Target, the DUF2489 domain-containing protein from Paraburkholderia saeva: MSEEIAVPEGIKNKALWRKHCRKIHARAKDLVEGRLGIIEAARVICLLAIWTRVENEPVFQVFGAIDRETCYLPVGAVRAHWTPEALTREDVVIHASEIRWRNQAIAAAATLVEQYKWAGR

Starting nanobody, numbered sequentially along its chain: QVQLVESGGGLVQSGDSLRLSCTASGRSIRFYNMGWYRQAPGKRRELVADIQFTGFTRYADSVKGRFTISRDNTKDTVYLQMNSLKPEDTAVYYCNAYDLIEDVSYWGKGTQVTVSS

Folding the sequences together gives this model.
Amino acid sequence: MSEEIAVPEGIKNKALWRKHCRKIHARAKDLVEGRLGIIEAARVICLLAIWTRVENEPVFQVFGAIDRETCYLPVGAVRAHWTPEALTREDVVIHASEIRWRNQAIAAAATLVEQYKWAGR
Amino acid sequence: QVQLVESGGGLVQSGDSLRLSCTASGRSIRFYNMGWYRQAPGKRRELVADIQFTGFTRYADSVKGRFTISRDNTKDTVYLQMNSLKPEDTAVYYCNAYDLIEDVSYWGKGTQVTVSS
């Protein structure tokens, strides 16, 4: 069972920091269990990593690499506001990106599920 | 809670320029993905441009090369510079702020842009 990590220096709102750690665990679990797509997961986990001051740790850098390559792609709710023609074109790229990153994304997410298990209790 | 107020809309002629502004209050937009959307009568609300909290921008094909989105986080304001306006750009333009963490969007009430030929 993982232990709670120390609150980083300079964090003033410790409760908000713990909430963000709970969200790291939840989003990583959503990705592993297939409820969240790889590109969407990378976007949200990267932001959570910035808020929790862990963006330079190797496991989070996997999601950083994914996000840098895929940040322009229409995933999630914004798709409702894209034309069908644009979505058809971009879905080719989305699918290729998901295939390319799947193994690394799932492995990194599984690591985060274990590392942040303390936050999910 | 974020409140968004758009301004800068109006009636212009084909070929003219306009600059839209969207000012946020309630929270800093520093970590929000911000965007401009438009809706013409009888049509779906469509993405015009967005700008991620990282600064990365995207544009609809219909506006590439003519419109530029930018943000000023110190003023909690997002801009849409619209050049070479066409009658097809006529719509109500809406500002959106997307909270990636909470998966929630906030919308402004919109500003009318009308481009006559």
């Amino acid at each position: 069972m993982s232990e709670e990590i120390a609150v980083p220096e300079g964090i003033k709102n410790k409760a908000l920091w713990r909430k963000h750690c709970r969200k790291i665990h939840a989003r990583a679990k959503d990705l592993v269990e297939g409820r969240l797509g790889i590109i969407e997961a990378a976007r949200v986990i990267c932001l959570l990593a910035i808020w929790t001051r862990v963006e330079n740790e190797p496991v989070f850098q996997v999601f950083g690499a994914i996000d840098r390559e895929t940040c322009y792609l229409p995933v999630g709710a914004v798709r409702a506001h894209w034309t069908p023609e644009a979505l058809t074109r971009e879905d080719v790229v989305i699918h290729a990106s998901e295939i390319r990153w799947r193994n690394q994304a799932i492995a990194a997410a599984a690591t985060l599920v274990e590392q942040y298990k303390w936050a999910g209790r | 809670q974020v409140q968004l107020v758009e301004s800068g809309g109006g009636l212009v002629q084909s070929g003219d320029s306009l600059r839209l502004s969207c000012t946020a209050s309630g929270r800093s937009i520093r970590f929000y993905n911000m965007g401009w959307y438009r809706q013409a009568p009888g049509k779906r609300r469509e993405l015009v441009a967005d700008i991620q909290f990282t600064g990365f921008t995207r544009y609809a094909d219909s506006v590439k090369g003519r419109f530029t989105i930018s943000r000023d986080n110190t003023k909690d304001t997002v801009y849409l510079q619209m050049n070479s306006l066409k009658p097809e750009d006529t719509a109500v333009y809406y500002c959106n702020a997307y909270d990636l963490i909470e998966d929630v969007s906030y919308w402004g009430k919109g500003t009318q842009v009308t481009v006559s030929s």

All structures and effects on binding described here are computed, not measured.

## Candidate 1: F31Y

The binder's F31, in CDR1, rests against target L47, I50 and W51. Is the F31Y variant worth pursuing for binding?

Result: No, it is predicted to bind far worse than its parent, the starting design. Y31 keeps only target W51, which binder R30 now also touches, and the binder's own L47 loses a backbone hydrogen bond to target H81. The added hydroxyl may shift how this parent sits.

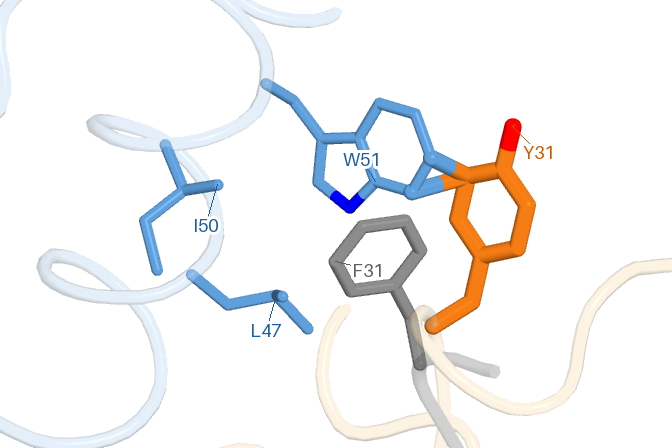
F31Y beside target L47, I50 and W51, with the old side chain gray, the new one orange and target residues blue. These views use one predicted model apiece and draw its polar contacts as dashes; the text counts only contacts that most of the models share.

## Candidate 2: F31Y+Q52R+F56A

Two CDR2 mutations join F31Y. Binder Q52 hydrogen-bonds to the backbone of target C71, and F56 lies against target C71 and Y72. Is this binder improved by F31Y+Q52R+F56A?

Result: It appears not; predicted binding worsens sharply. No reliable bound structure emerges, so the contacts cannot divide the blame.

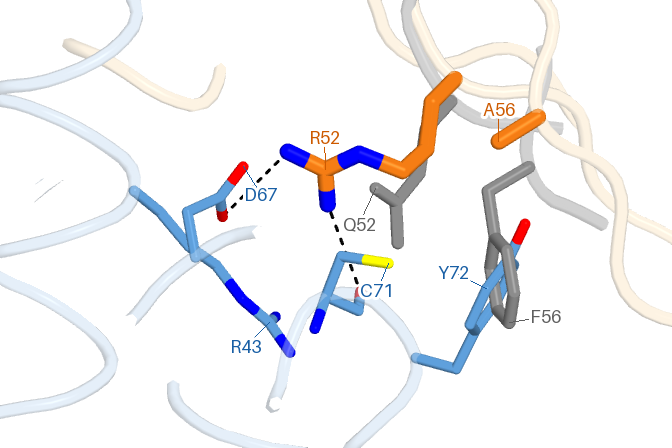
Q52R and F56A near target R43, D67, C71 and Y72.

## Candidate 3: F31W+F53S+L100Q

Binder F31, F53 and L100 all meet L47 on a target helix, with F53 also touching I50 and L100 touching R43. True or false: F31W+F53S+L100Q would outperform the parent in binding.

Result: False, it is expected to underperform badly, and its placement is uncertain. Putting two polar residues and a larger ring on a hydrophobic patch plausibly spoils the packing.

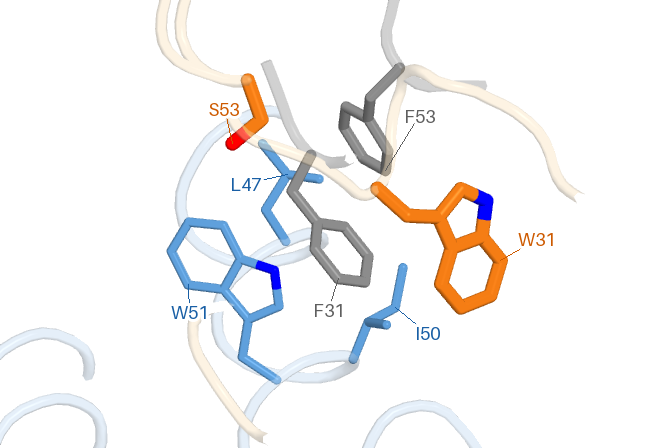
F31W and F53S with target L47, I50 and W51.

## Candidate 4: F56I+I101Y+E102D

Binder F56 covers target C71 and Y72. In CDR3, I101 touches target K23, L47 and L48, while E102 forms salt bridges with K19 and K23. How does F56I+I101Y+E102D fare against the parent?

Result: It fares far worse in the prediction, with no dependable pose. The shorter acid might struggle to reach the lysines, but either other mutation could be responsible.

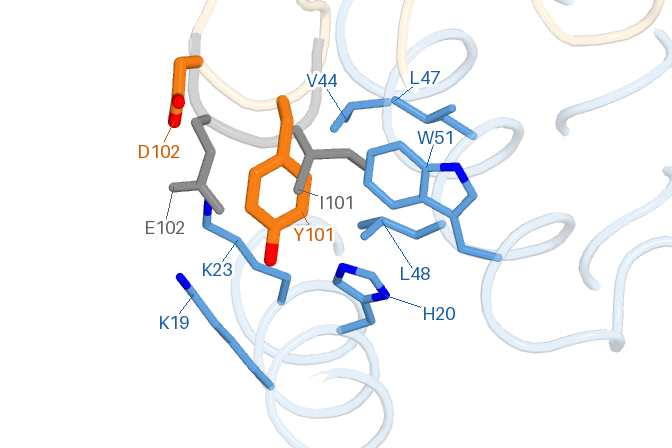
I101Y and E102D near target K19, K23, L47 and L48.

## Candidate 5: Q52R

Binder Q52 touches target C71 and hydrogen-bonds to its backbone. Is Q52R alone worth pursuing for binding?

Result: No, modelled binding is much worse, and the complex is too uncertain to inspect. This parent may have no way to accommodate the extra positive charge.

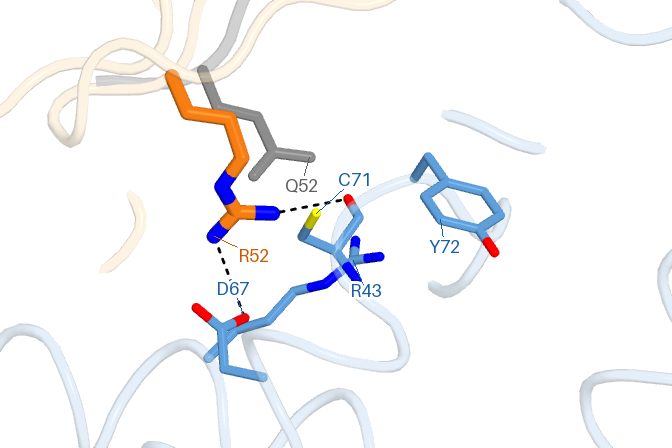
Q52R among target R43, D67, C71 and Y72.

## Candidate 6: F31Y+N33D+Q52R

Binder F31 contacts target L47, I50 and W51, and Q52 contacts C71. N33, in CDR1, has no steady target partner. Is this binder improved by F31Y+N33D+Q52R?

Result: It appears so; predicted binding improves, and this becomes the parent. R52 forms a salt bridge with target D67 and touches C71 and the like-charged R43. Y31 lies against target L47 and W51, while D33 still has no steady contact.

F31Y and Q52R were each very harmful alone, so the gain depends on the combination. D33 may offset the arginine's charge from within the binder, but its role is not isolated.

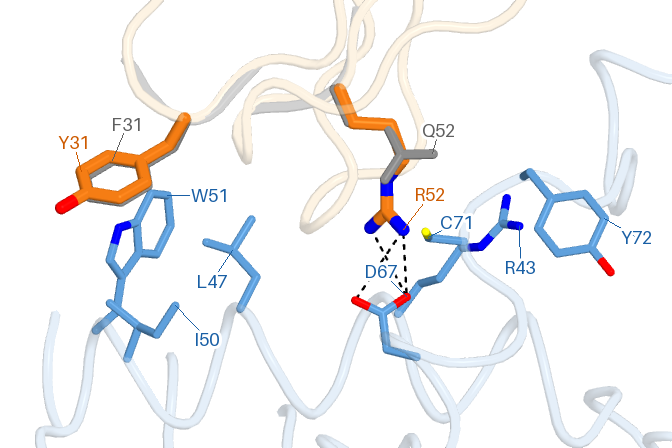
F31Y and Q52R with target R43, L47, W51, D67 and C71.

## Candidate 7: Y31R

The new parent's Y31 spans target L47 and W51. True or false: Y31R would outperform the parent in binding.

Result: False, it is predicted to fall far short. R31 retains target W51 but loses L47, although binder I101 gains target H20. A flexible, charged chain probably covers this patch less well than a ring.

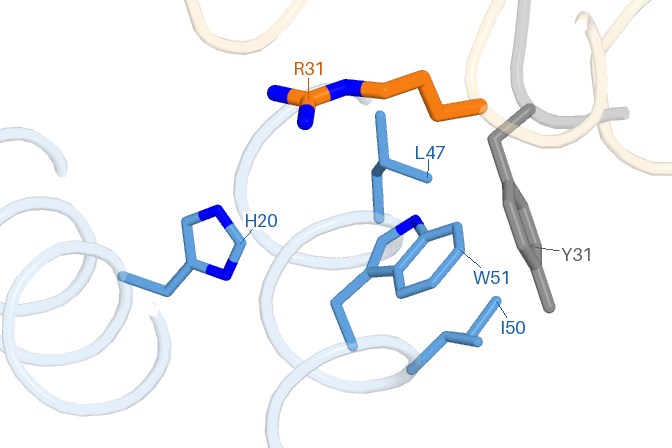
Y31R near target H20, L47, I50 and W51.

## Candidate 8: Y31V

A small hydrophobic residue replaces the binder ring that touches target L47 and W51. How does Y31V compare with the parent?

Result: Its computed binding is far worse. V31 reaches only target W51. Binder I101 gains target H20, but F53 loses target I50 and L100 loses L47, suggesting that the ring helps seat its neighbours.

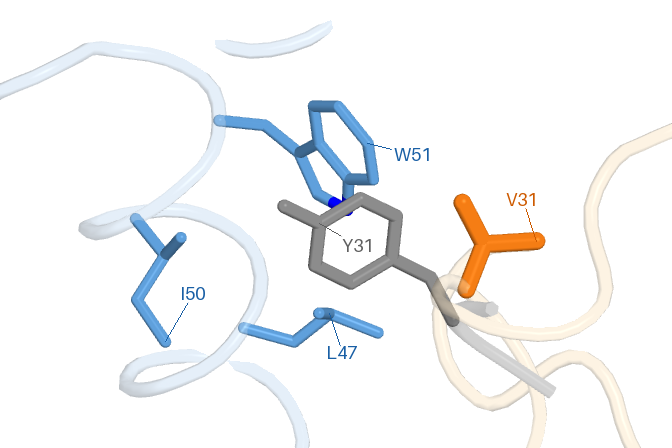
Y31V beside target L47, I50 and W51.

## Candidate 9: Y31I

Isoleucine, one carbon larger than valine, takes the place of binder Y31 at target L47 and W51. Is Y31I worth pursuing for binding?

Result: No, it is predicted to bind worse, though less severely than Y31V. I31 keeps only target W51, and binder I101 again picks up H20. Hydrophobicity without a ring's reach seems insufficient.

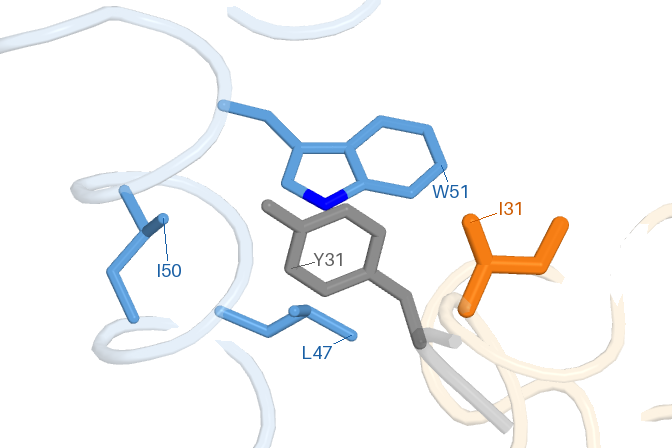
Y31I beside target L47, I50 and W51.

## Candidate 10: F56G

Binder F56 leans on C71 and Y72 in a target loop. Is this binder improved by F56G, which removes the side chain?

Result: It appears not; modelled binding worsens. G56 only grazes target Y72, and binder R58 loses its hydrogen bond to that residue's backbone. The ring probably both supplies packing and steadies the neighbouring bond.

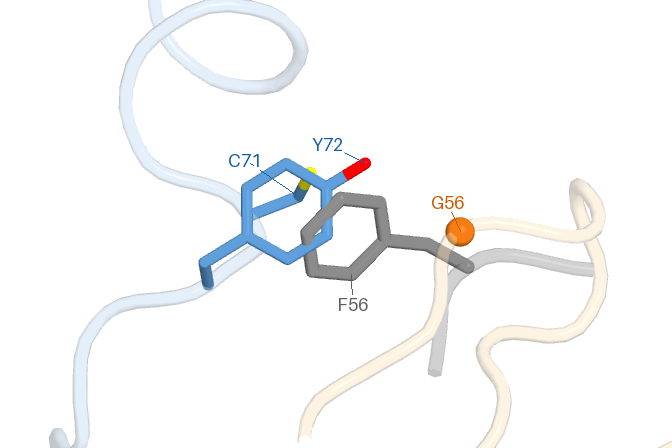
F56G at target C71 and Y72.

## Candidate 11: Y31V+R58P+L100V

Binder R58 hydrogen-bonds to the backbone of target Y72 and L73 and touches Y72 and W82. Y31 meets target L47 and W51, and L100 meets R43, V44 and L47. True or false: Y31V+R58P+L100V would outperform the parent in binding.

Result: False, it is expected to do far worse and cannot be placed reliably. Y31V was already costly alone, and proline cannot donate the arginine's hydrogen bonds.

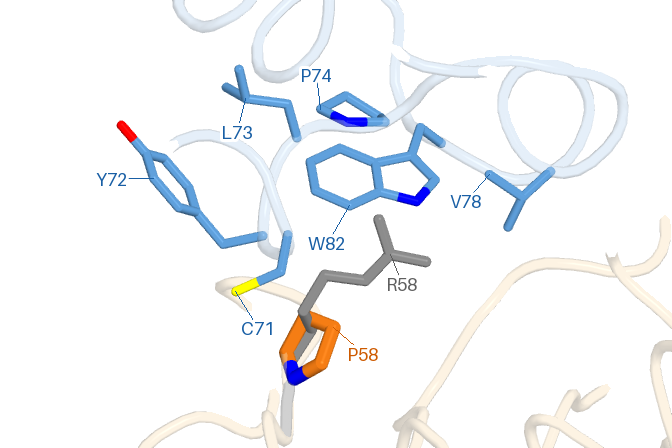
R58P laid onto the parent's pose, near target Y72, L73 and W82.

## Candidate 12: Y31F+L100E+I101L

Binder Y31, L100 and I101 surround target L47, with L100 also against R43 and V44, and I101 against K23 and L48. How does Y31F+L100E+I101L fare against the parent?

Result: It fares much worse in the prediction. F31 keeps the ring's contacts, but E100 merely brushes its partners, and L101 trades target K23 for W51. Binder R45 lets go of target H81, and E102 loses its bridge to K19. Charge at a hydrophobic position is a plausible cause, though untested alone.

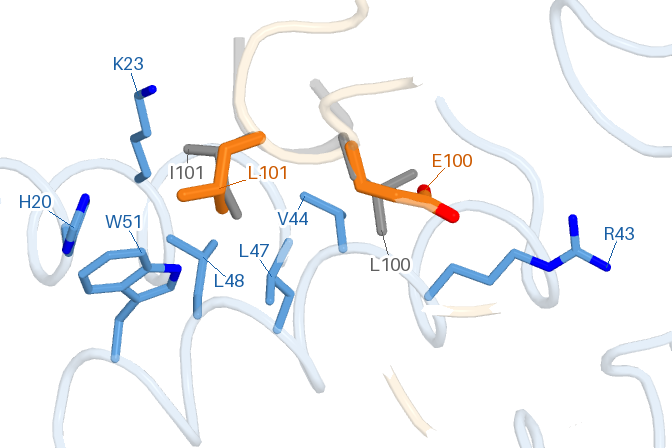
I101L and L100E near target K23, R43, V44, L47, L48 and W51.

## Candidate 13: F56T+L100F+I101V

Binder F56 touches target C71 and Y72, while L100 and I101 cover the helical surface around target L47. Is this binder improved by F56T+L100F+I101V?

Result: It appears not; computed binding drops steeply, leaving no trustworthy pose. Losing the F56 ring may contribute, as in F56G, but the CDR3 mutations could matter too.

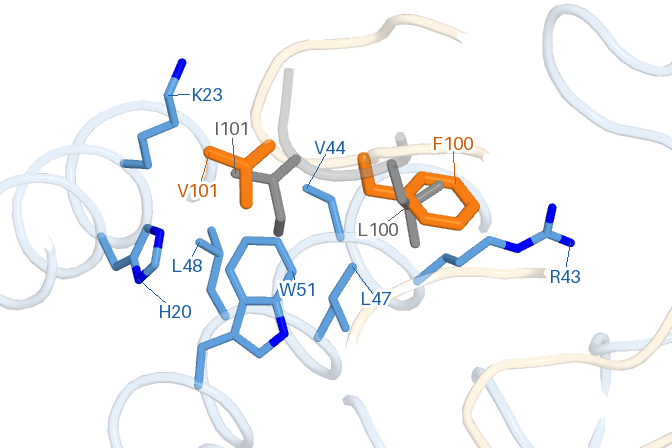
I101V and L100F near target K23, R43, V44, L47 and L48.

## Candidate 14: Y31Q

A neutral, polar chain replaces binder Y31 against target L47 and W51. True or false: Y31Q would outperform the parent in binding.

Result: False, it is predicted to underperform by a wide margin. Q31 touches both residues, so lost partners do not explain the drop. An amide presumably offers a poorer packing surface than an aromatic ring.

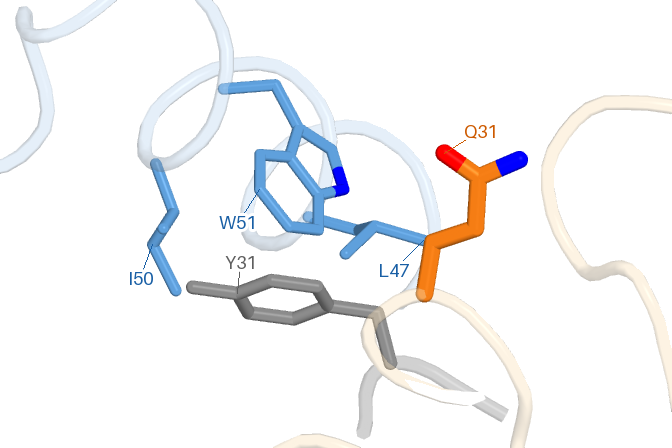
Y31Q beside target L47, I50 and W51.

## Candidate 15: R58Y

Binder R58 bonds to the backbone of target Y72 and L73 and rests on Y72 and W82, but lies near the target's positive R43. Is R58Y worth pursuing for binding?

Result: No, predicted binding is far worse. Y58 keeps only target W82, although binder Y31 gains I50. The lost hydrogen bonds and packing likely outweigh any relief from repulsion.

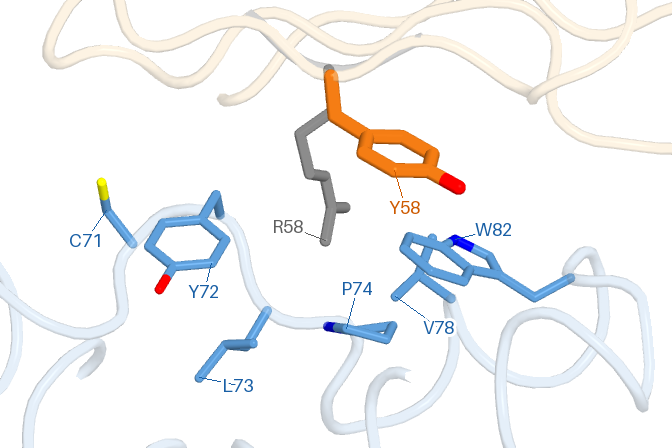
R58Y with target Y72, L73 and W82.

## Candidate 16: F53W

Binder F53, in CDR2, sits against target L47 and I50. Is this binder improved by F53W?

Result: It appears so; modelled binding is better, and this becomes the parent. W53 has the same partners, so the contacts alone do not explain the gain. Its larger ring may cover them more fully.

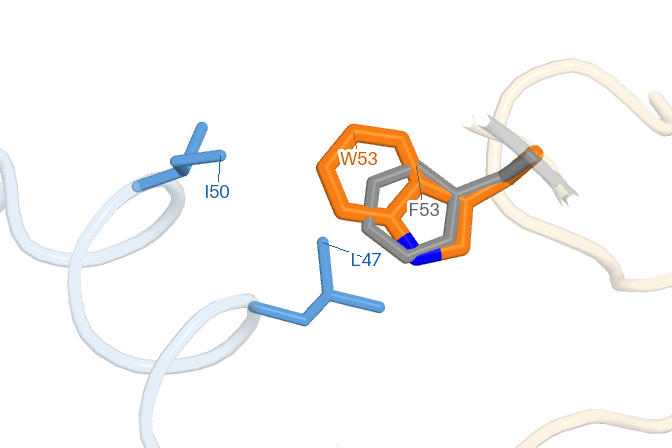
F53W against target L47 and I50.

## Candidate 17: Y31F

Binder Y31 still touches target L47 and W51. True or false: restoring phenylalanine with Y31F would outperform the parent in binding.

Result: False, the two are predicted to roughly tie, and the parent stays. F31 keeps both contacts, suggesting that the ring matters here and the hydroxyl adds little. The penalty in candidate 1 apparently depended on the surrounding sequence.

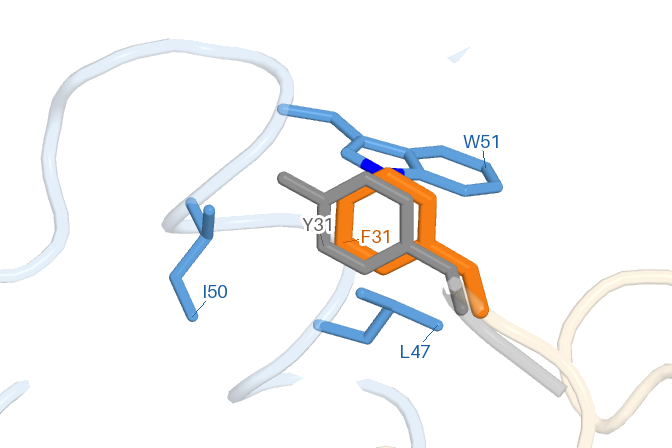
Y31F beside target L47, I50 and W51.

## What the predictions favor

The best design carries F31Y+N33D+Q52R+F53W and is predicted to bind far better than the start, with a confidently modelled interface.

Its sequence: QVQLVESGGGLVQSGDSLRLSCTASGRSIRYYDMGWYRQAPGKRRELVADIRWTGFTRYADSVKGRFTISRDNTKDTVYLQMNSLKPEDTAVYYCNAYDLIEDVSYWGKGTQVTVSS

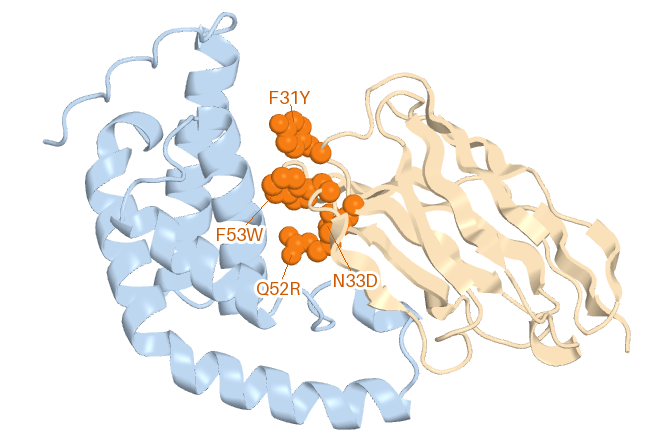
The whole final complex, with the target pale blue, the binder pale orange and side chains that differ from the start as orange spheres.

Over the target's helical patch of L47, I50 and W51, the predictions favor aromatic binder residues: tyrosine or phenylalanine at 31 and tryptophan at 53. Binder L100 and I101 extend the hydrophobic cover, and E102 pairs with target K19 and K23, though these three were only mutated in combinations.

At the target loop around Y72, they favor a ring at binder position 56 and arginine at 58 for backbone hydrogen bonds. Binder R52 pairs with target D67, but was favorable only when introduced with F31Y and N33D. Framework contacts, never mutated, complete the interface: binder Y37, R44, R45 and L47 gather around target H81, and binder D61 pairs with target R89.

The predictions disfavor non-aromatic residues at 31, removing the side chain at 56 and giving up the hydrogen bonds at 58. Every combination that altered positions 100 to 102 also fared far worse, so those residues are best kept until tested singly.